Client: The target is the plasmid maintenance system antidote protein VapI from Micrococcales: MPNRNGSTLLDRTVAGEVRAEIARHRDVSVSHIAEALDIRRATLSARLNGHVPFSPSLLSDVAQLLGTSASALTARAEALIANSDRASA

The starting nanobody, numbered sequentially along its chain, is: EVQLVESGGGQVETGGSLRLSCQASGSSSNIGMLAWFRQRPGKEREFVATILTSNGRTTYGSSVKGRFTISRDNAKSTVYLQMNSLKPEDTAVYYCYANNDTGNSWGQGTQVTVSS

The two are predicted to dock like this:
Amino acid sequence: MPNRNGSTLLDRTVAGEVRAEIARHRDVSVSHIAEALDIRRATLSARLNGHVPFSPSLLSDVAQLLGTSASALTARAEALIANSDRASA
Amino acid sequence: EVQLVESGGGQVETGGSLRLSCQASGSSSNIGMLAWFRQRPGKEREFVATILTSNGRTTYGSSVKGRFTISRDNAKSTVYLQMNSLKPEDTAVYYCYANNDTGNSWGQGTQVTVSS
């Protein structure tokens, strides 16, 4: 269900997985990622905070910079949601 | 673990060119990203260039755009940085950077010195 900014639970969970991945790379900051992608830091931060969904292309670019893939991050997010649904049921 | 070896650094006069190479070894097909960073004297490490494997798009730091070109040779696991129109402010240690599913790796760095 989207929030006021149009983000769904999946979108917010994907953002969480991207944040977790950035935290594993102490040498690479949000500012470095934004510069590497030729986008404003504020644009990237809005996606990382879950306020705006990552587009598939932006997610792919960020994931590559972090040594992973959009498909891997999305799969992790979907697994987290599926486990939460089972626990709620 | 990915091991990265840079080469091609050296001294050059303002306006000159250099080509850096970075060869990745000890890694399989799991390298996610190859990029160049640099550390200028007295400054923090900064982004220079990357090439994205998903679509081949190249991206550059604002201070080098139009002068530097990144390219890669997937068959040789090598990434290159062609540096043209060099300026004294390009003087730095240049580092190759890679990420994979086990972590990130940096090369030892190669010194580029641009004299006036």

Consultant: Nothing here is measured in a lab: structures are predicted, and effects are judged by a model's score for the interface.

Client: What does T53->V in the binder's CDR2 do?

Consultant: The starting design has no reliable placement on the target, so T53 has no contacts to name. The variant is inferior by the score. It too lacks a reliable placement, leaving no structural explanation. The starting sequence remains the working design.

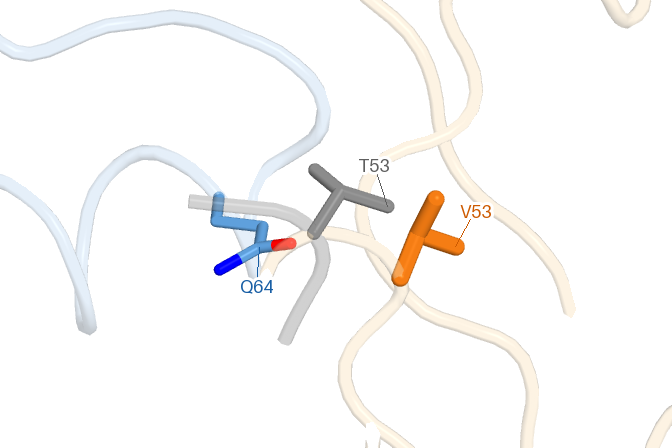
T53->V near the target's Q64, with the old side chain gray, the new one orange and target residues blue, as in all the close-ups. In every panel, a dashed line is a polar contact in that particular model; the text counts only contacts that most of the models share.

Client: And L52->W, next door?

Consultant: L52 likewise has no dependable contacts. With this change, predicted affinity rises sharply. A well-defined complex appears, with W52 lying against the target's L37, D61 and L65. The broad indole ring probably covers the two leucines well enough to anchor the binder. This becomes the working design.

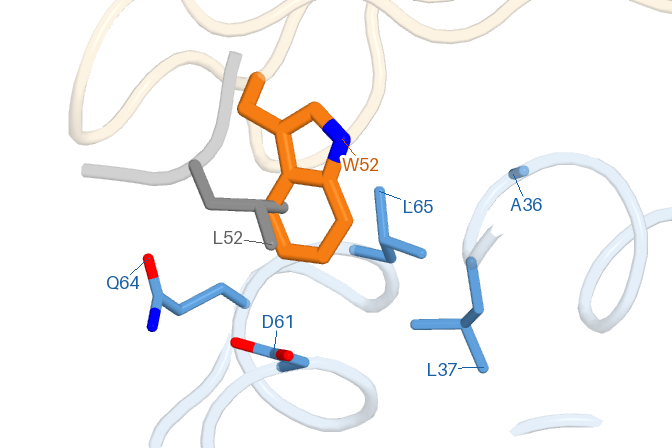
L52->W with target residues A36, L37, D61, Q64 and L65.

Client: What about S54->I + D101->Y?

Consultant: S54 in CDR2 hydrogen-bonds to the target's Q64, while D101 in CDR3 only grazes the target's E21, R24 and G67. Predicted affinity is far lower, and the model can no longer place the binder with confidence. Isoleucine cannot make serine's side-chain hydrogen bond, and tyrosine adds bulk, but either change could be responsible. Neither is kept.

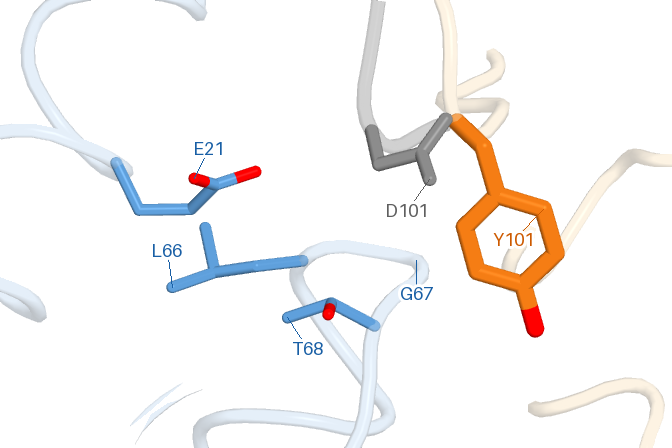
D101->Y with target residues E21, L66, G67 and T68, the variant laid onto the earlier design's pose.

Client: How does G32->T in CDR1 fare?

Consultant: G32 brushes the target's Q64, L65 and G67. The variant is far inferior by the score and has no dependable pose. There may be little room for a branched side chain here, or the loop may need glycine's backbone freedom. G32 stays.

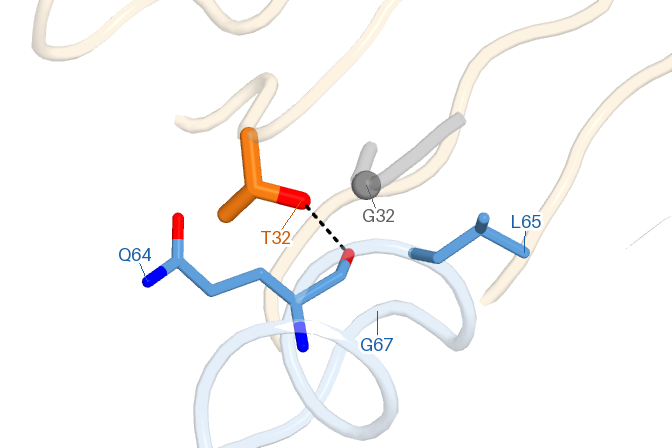
G32->T with target residues Q64, L65 and G67.

Client: What happens with N100->S in CDR3?

Consultant: N100 makes only light contact with the target's H25, L66 and G67. Predicted affinity falls steeply, and the binder's placement becomes uncertain. Such faint contacts do not explain so large a loss. The working design keeps N100.

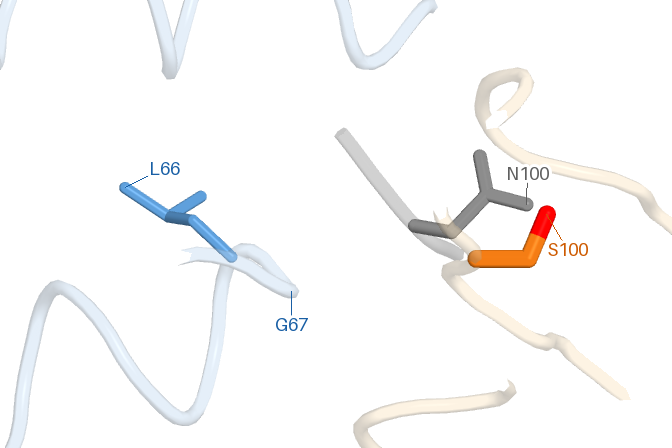
N100->S with target residues L66 and G67, the variant laid onto the earlier design's pose.

Client: And N99->W + D101->M, in the same loop?

Consultant: N99 rests against the target's H25 and hydrogen-bonds to the backbone of its L65, while D101 skims its E21, R24 and G67. The pair is superior by the score and gives the new working design.

W99 lies against the target's V28, I33, A36 and L65, and M101 has no lasting contact. The binder's M33 gains packing on the target's Q64. In exchange, the binder loses T50's packing on A36, N104's packing on H25 and W106's hydrogen bond to the R26 backbone. Covering a hydrophobic patch with tryptophan is a plausible benefit, but so is removing a negative charge near the target's E21, and the two cannot be separated.

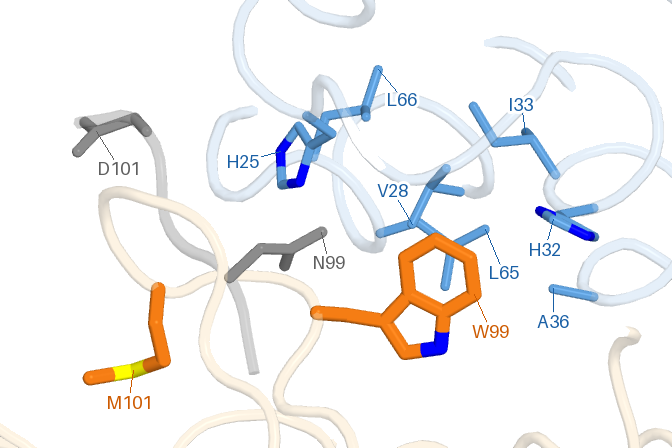
N99->W + D101->M with target residues H25, V28, H32, I33, A36, L65 and L66.

Client: What does T50->S in CDR2 do?

Consultant: T50 now only just reaches the target's A36. Predicted affinity is much lower, with no trustworthy pose. Serine keeps the hydroxyl and lacks only a methyl group, which might support neighboring binder side chains, though the target contacts do not show why it matters. T50 is retained.

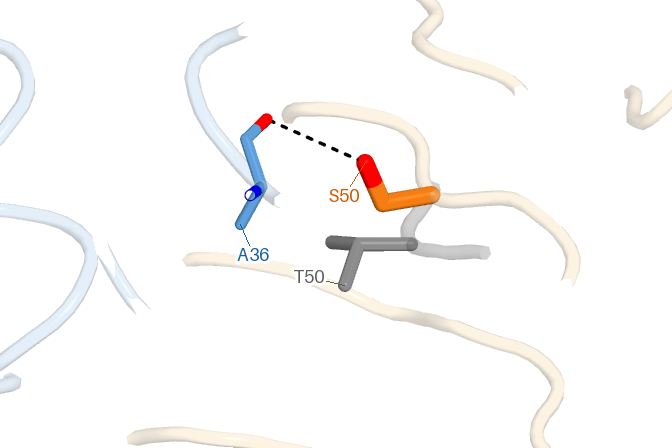
T50->S with the target's A36.

Client: Suppose we go back with W52->L?

Consultant: W52 spans the target's L37, D61, Q64 and L65. The reversal is far inferior by the score. Leucine reaches only L65 of those four. The binder's T50 settles on the target's A36, its W99 trades A36 for H25 and L66, and its M33 loses its packing on Q64. Hydrophobicity alone seems insufficient at position 52, where the ring's breadth likely counts. W52 stays.

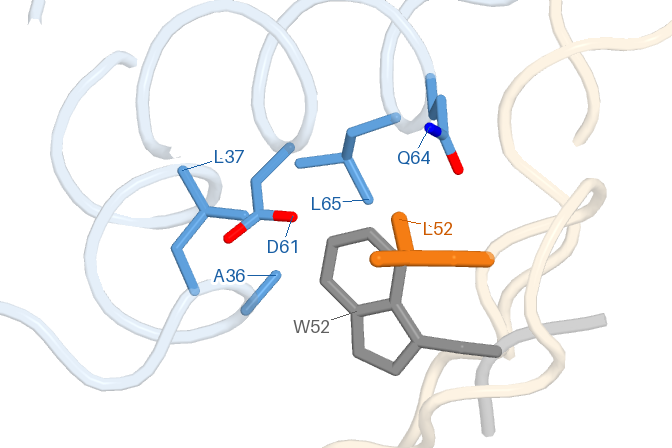
W52->L with target residues A36, L37, D61, Q64 and L65.

Client: What about R57->S, also in CDR2?

Consultant: R57 forms a salt bridge with the target's D61 and a hydrogen bond to the backbone of its L37. Predicted affinity drops heavily, and no clear docking remains. Serine is short and uncharged, so it presumably cannot replace either link. The change is dropped.

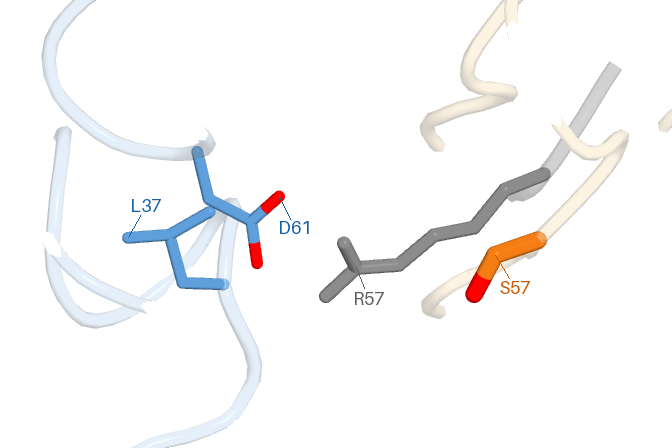
R57->S with target residues L37 and D61.

Client: How does W52->L + N104->Q turn out?

Consultant: W52 covers the target's L37, D61, Q64 and L65, and N104 in CDR3 lightly touches its stretch from R24 to D27. Against the working design, predicted affinity is far lower.

Q104 packs against the target's H25 and D27 and hydrogen-bonds to D27, while L52 again holds only L65. The binder's M33 swaps packing on Q64 for a backbone hydrogen bond with L65, its T50 and T59 gain packing on A36 and D38 respectively, and its W99 loses A36 and L65. Since W52->L is very costly alone, it could account for the result. The new contacts at 104 do not rescue it, and neither change is kept.

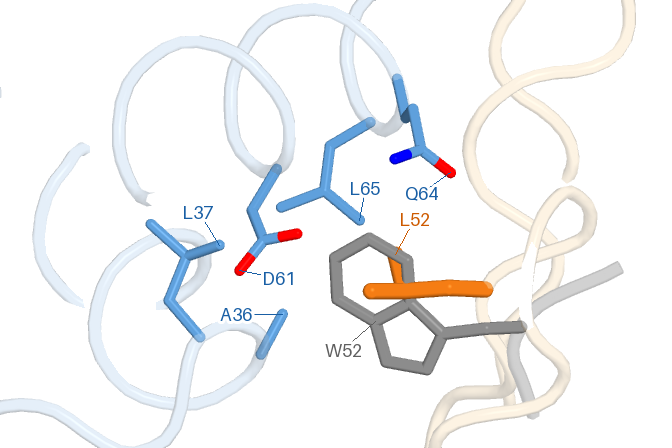
W52->L with target residues A36, L37, D61, Q64 and L65.

Client: And Y97->F in CDR3?

Consultant: Y97 hydrogen-bonds to the target's H25 and leans on its V28. By the score, this variant is far inferior. F97 keeps the V28 contact but has no hydroxyl for H25. The binder's N104 bonds to H25 instead, its T50 and T59 pick up the target's A36 and D38, and its W99 loses A36. The hydroxyl probably helps hold the loop in a favorable position, so Y97 stays.

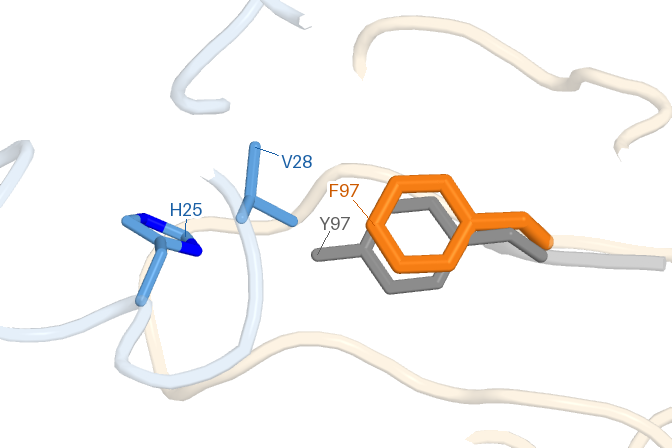
Y97->F with target residues H25 and V28.

Client: What does Y97->A do?

Consultant: It replaces the same tyrosine, which touches the target's H25 and V28. Predicted affinity falls a long way, and this time the pose is uncertain too. Alanine lacks both hydroxyl and ring, which suggests that the ring helps seat the binder and the hydroxyl refines the fit. The working design is unchanged.

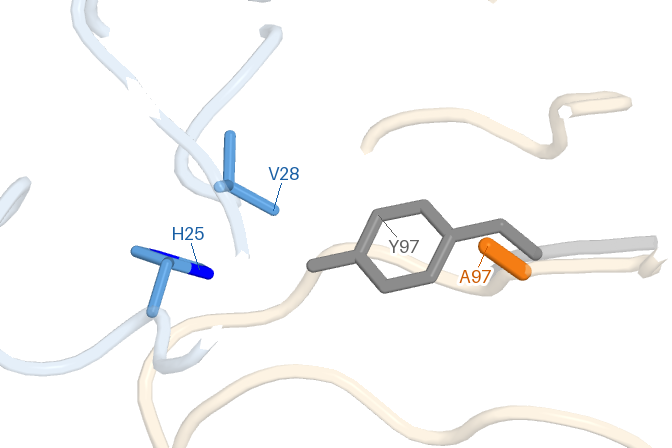
Y97->A with target residues H25 and V28.

Client: What about N100->S now that W99 and M101 flank it?

Consultant: Here N100 grazes the target's L65, L66 and G67. Predicted affinity is again much lower. S100 makes a backbone hydrogen bond to the target's H25, but the binder's W99 loses its packing on A36 and L65, and its M33 loses Q64. The shorter side chain may let the loop shift at its neighbors' expense. N100 remains.

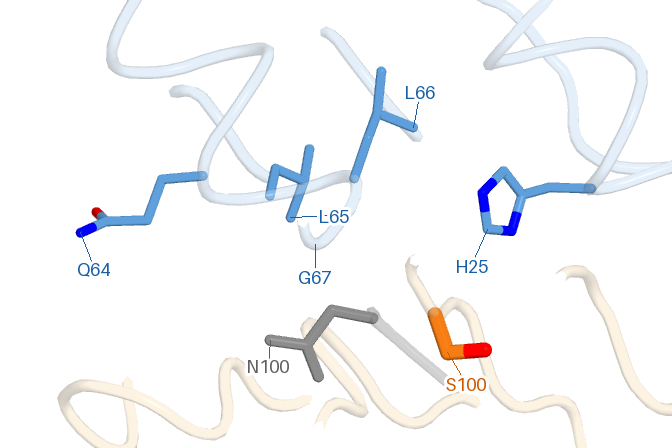
N100->S with target residues H25, Q64, L65, L66 and G67.

Client: How about R57->N + N104->Y?

Consultant: R57 links to the target's D61 and L37 backbone, while N104 brushes its R24, H25, R26 and D27. The combination is far inferior by the score, with no reliable placement. Losing the salt bridge is a likely cause, in line with R57->S, though the tyrosine's own effect is unknown. Both are discarded.

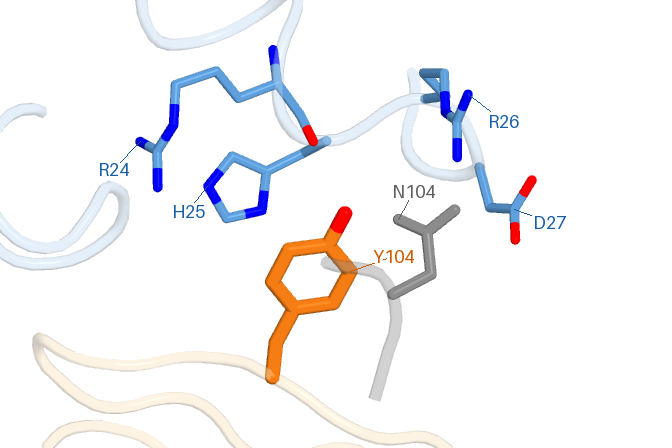
N104->Y with target residues R24, H25, R26 and D27, the variant laid onto the earlier design's pose.

Client: And T59->V + W99->Y?

Consultant: T59 in CDR2 packs against the target's A36 and hydrogen-bonds to its backbone. W99 covers the target's V28, I33, A36 and L65. Predicted affinity falls sharply, and the model finds no convincing pose. Valine has threonine's shape without its hydroxyl, and tyrosine is smaller and more polar than tryptophan. Either could hurt, and neither is carried forward.

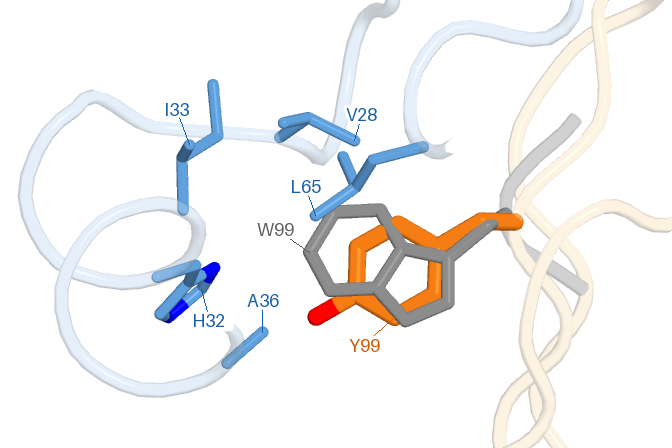
W99->Y with target residues V28, H32, I33, A36 and L65.

Client: What does N100->Q do?

Consultant: N100 has its light contacts with the target's L65, L66 and G67. Predicted affinity is about the same. Q100 hydrogen-bonds to the backbone of the target's Q64 and rests on G67, while the binder's W99 loses V28, so gains and losses may cancel. The position appears to accept either amide far better than serine. The working design keeps N100.

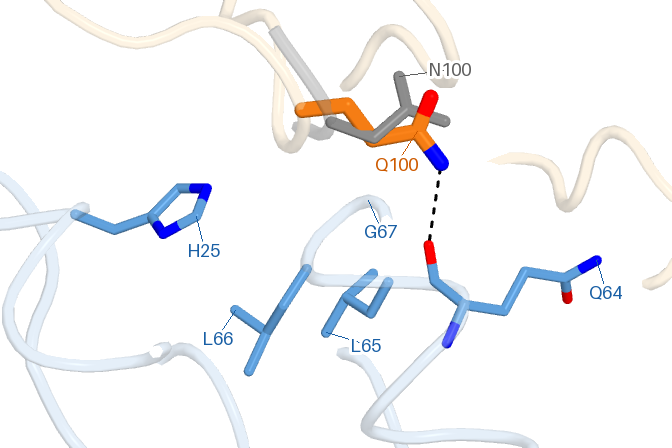
N100->Q with target residues H25, Q64, L65, L66 and G67.

Client: And M101->Q?

Consultant: M101 has no persistent contact with the target. With glutamine, predicted affinity is higher. Q101 sits against the target's G67, and the binder's Y97 adds packing on H25, although its W99 loses A36. A neutral polar side chain probably suits this edge of the interface better than a greasy one with nothing to cover. This is now the working design.

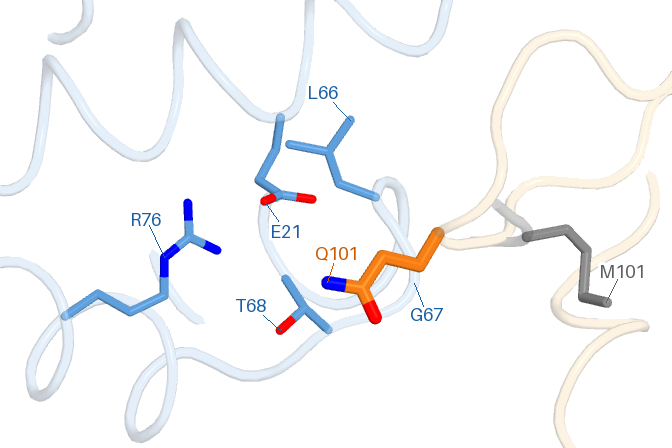
M101->Q with target residues E21, L66, G67, T68 and R76, the old binder laid onto the new pose.

Client: What does T50->S do with Q101 in place?

Consultant: T50 makes glancing contact with the target's A36 and L65. The variant is far inferior by the score and lacks a dependable pose, as in the earlier background. The methyl group again seems important for reasons the contacts leave unclear, and T50 stays.

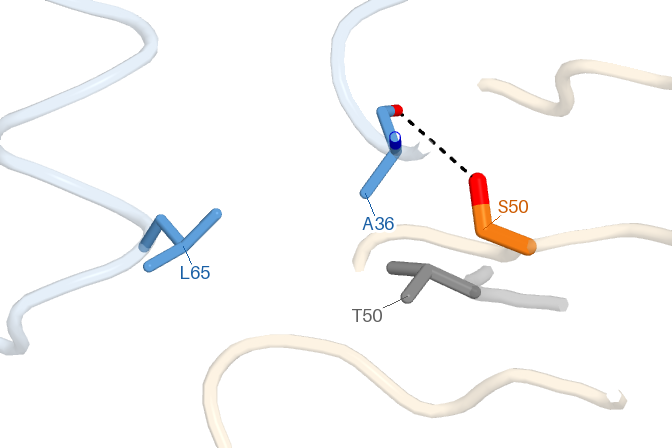
T50->S with target residues A36 and L65.

Client: Which design is best overall?

Consultant: The one carrying L52->W + N99->W + D101->Q relative to the start. Its predicted affinity is far higher, and its interface is modelled with confidence. Its sequence is: EVQLVESGGGQVETGGSLRLSCQASGSSSNIGMLAWFRQRPGKEREFVATIWTSNGRTTYGSSVKGRFTISRDNAKSTVYLQMNSLKPEDTAVYYCYAWNQTGNSWGQGTQVTVSS

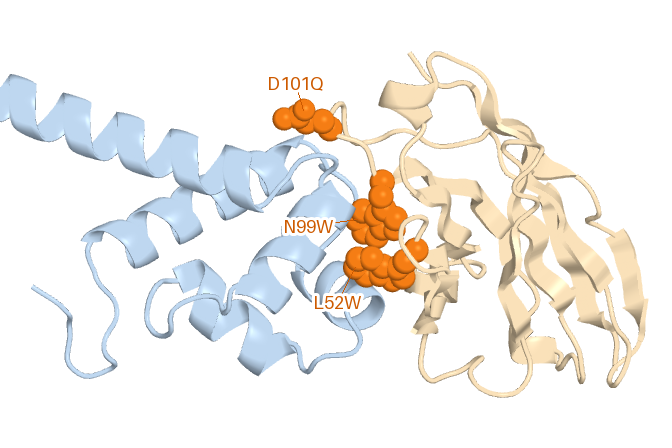
The whole final complex, with the target pale blue, the binder pale orange and the side chains that differ from the start as orange spheres.

Client: So what does this target want from a binder?

Consultant: The predictions favor large aromatic side chains over its hydrophobic helical surface. The binder's W52 covers the target's L37 and L65 and reaches D61 and Q64. Its W99 covers V28, I33 and L65, though the evidence for that tryptophan comes only from paired changes.

Around these, they favor well-matched polar groups: arginine at binder position 57 for the target's D61, and tyrosine at 97 for its H25 and V28. The binder's S54 and T59 hydrogen-bond to the target's Q64 and A36 backbone respectively, and its N104 bonds to R26 and D27, but none is changed alone. Binder position 100 does best with an amide, and 101 prefers glutamine to methionine.

The binder's M33 also lies on the target's Q64 and L65. Its framework contributes too, with F37 on the target's V28 and H32, R45 bonded to H32, F47 on E35 and A36, and W106 on D27 and V28. Those positions are untested.

The predictions argue against shrinking the binder's W52, removing R57's charge or Y97's hydroxyl, putting serine at 50 or 100, and replacing G32 with threonine. Those last three positions touch the target only lightly when changed, so a faint contact does not mean a residue is free to vary.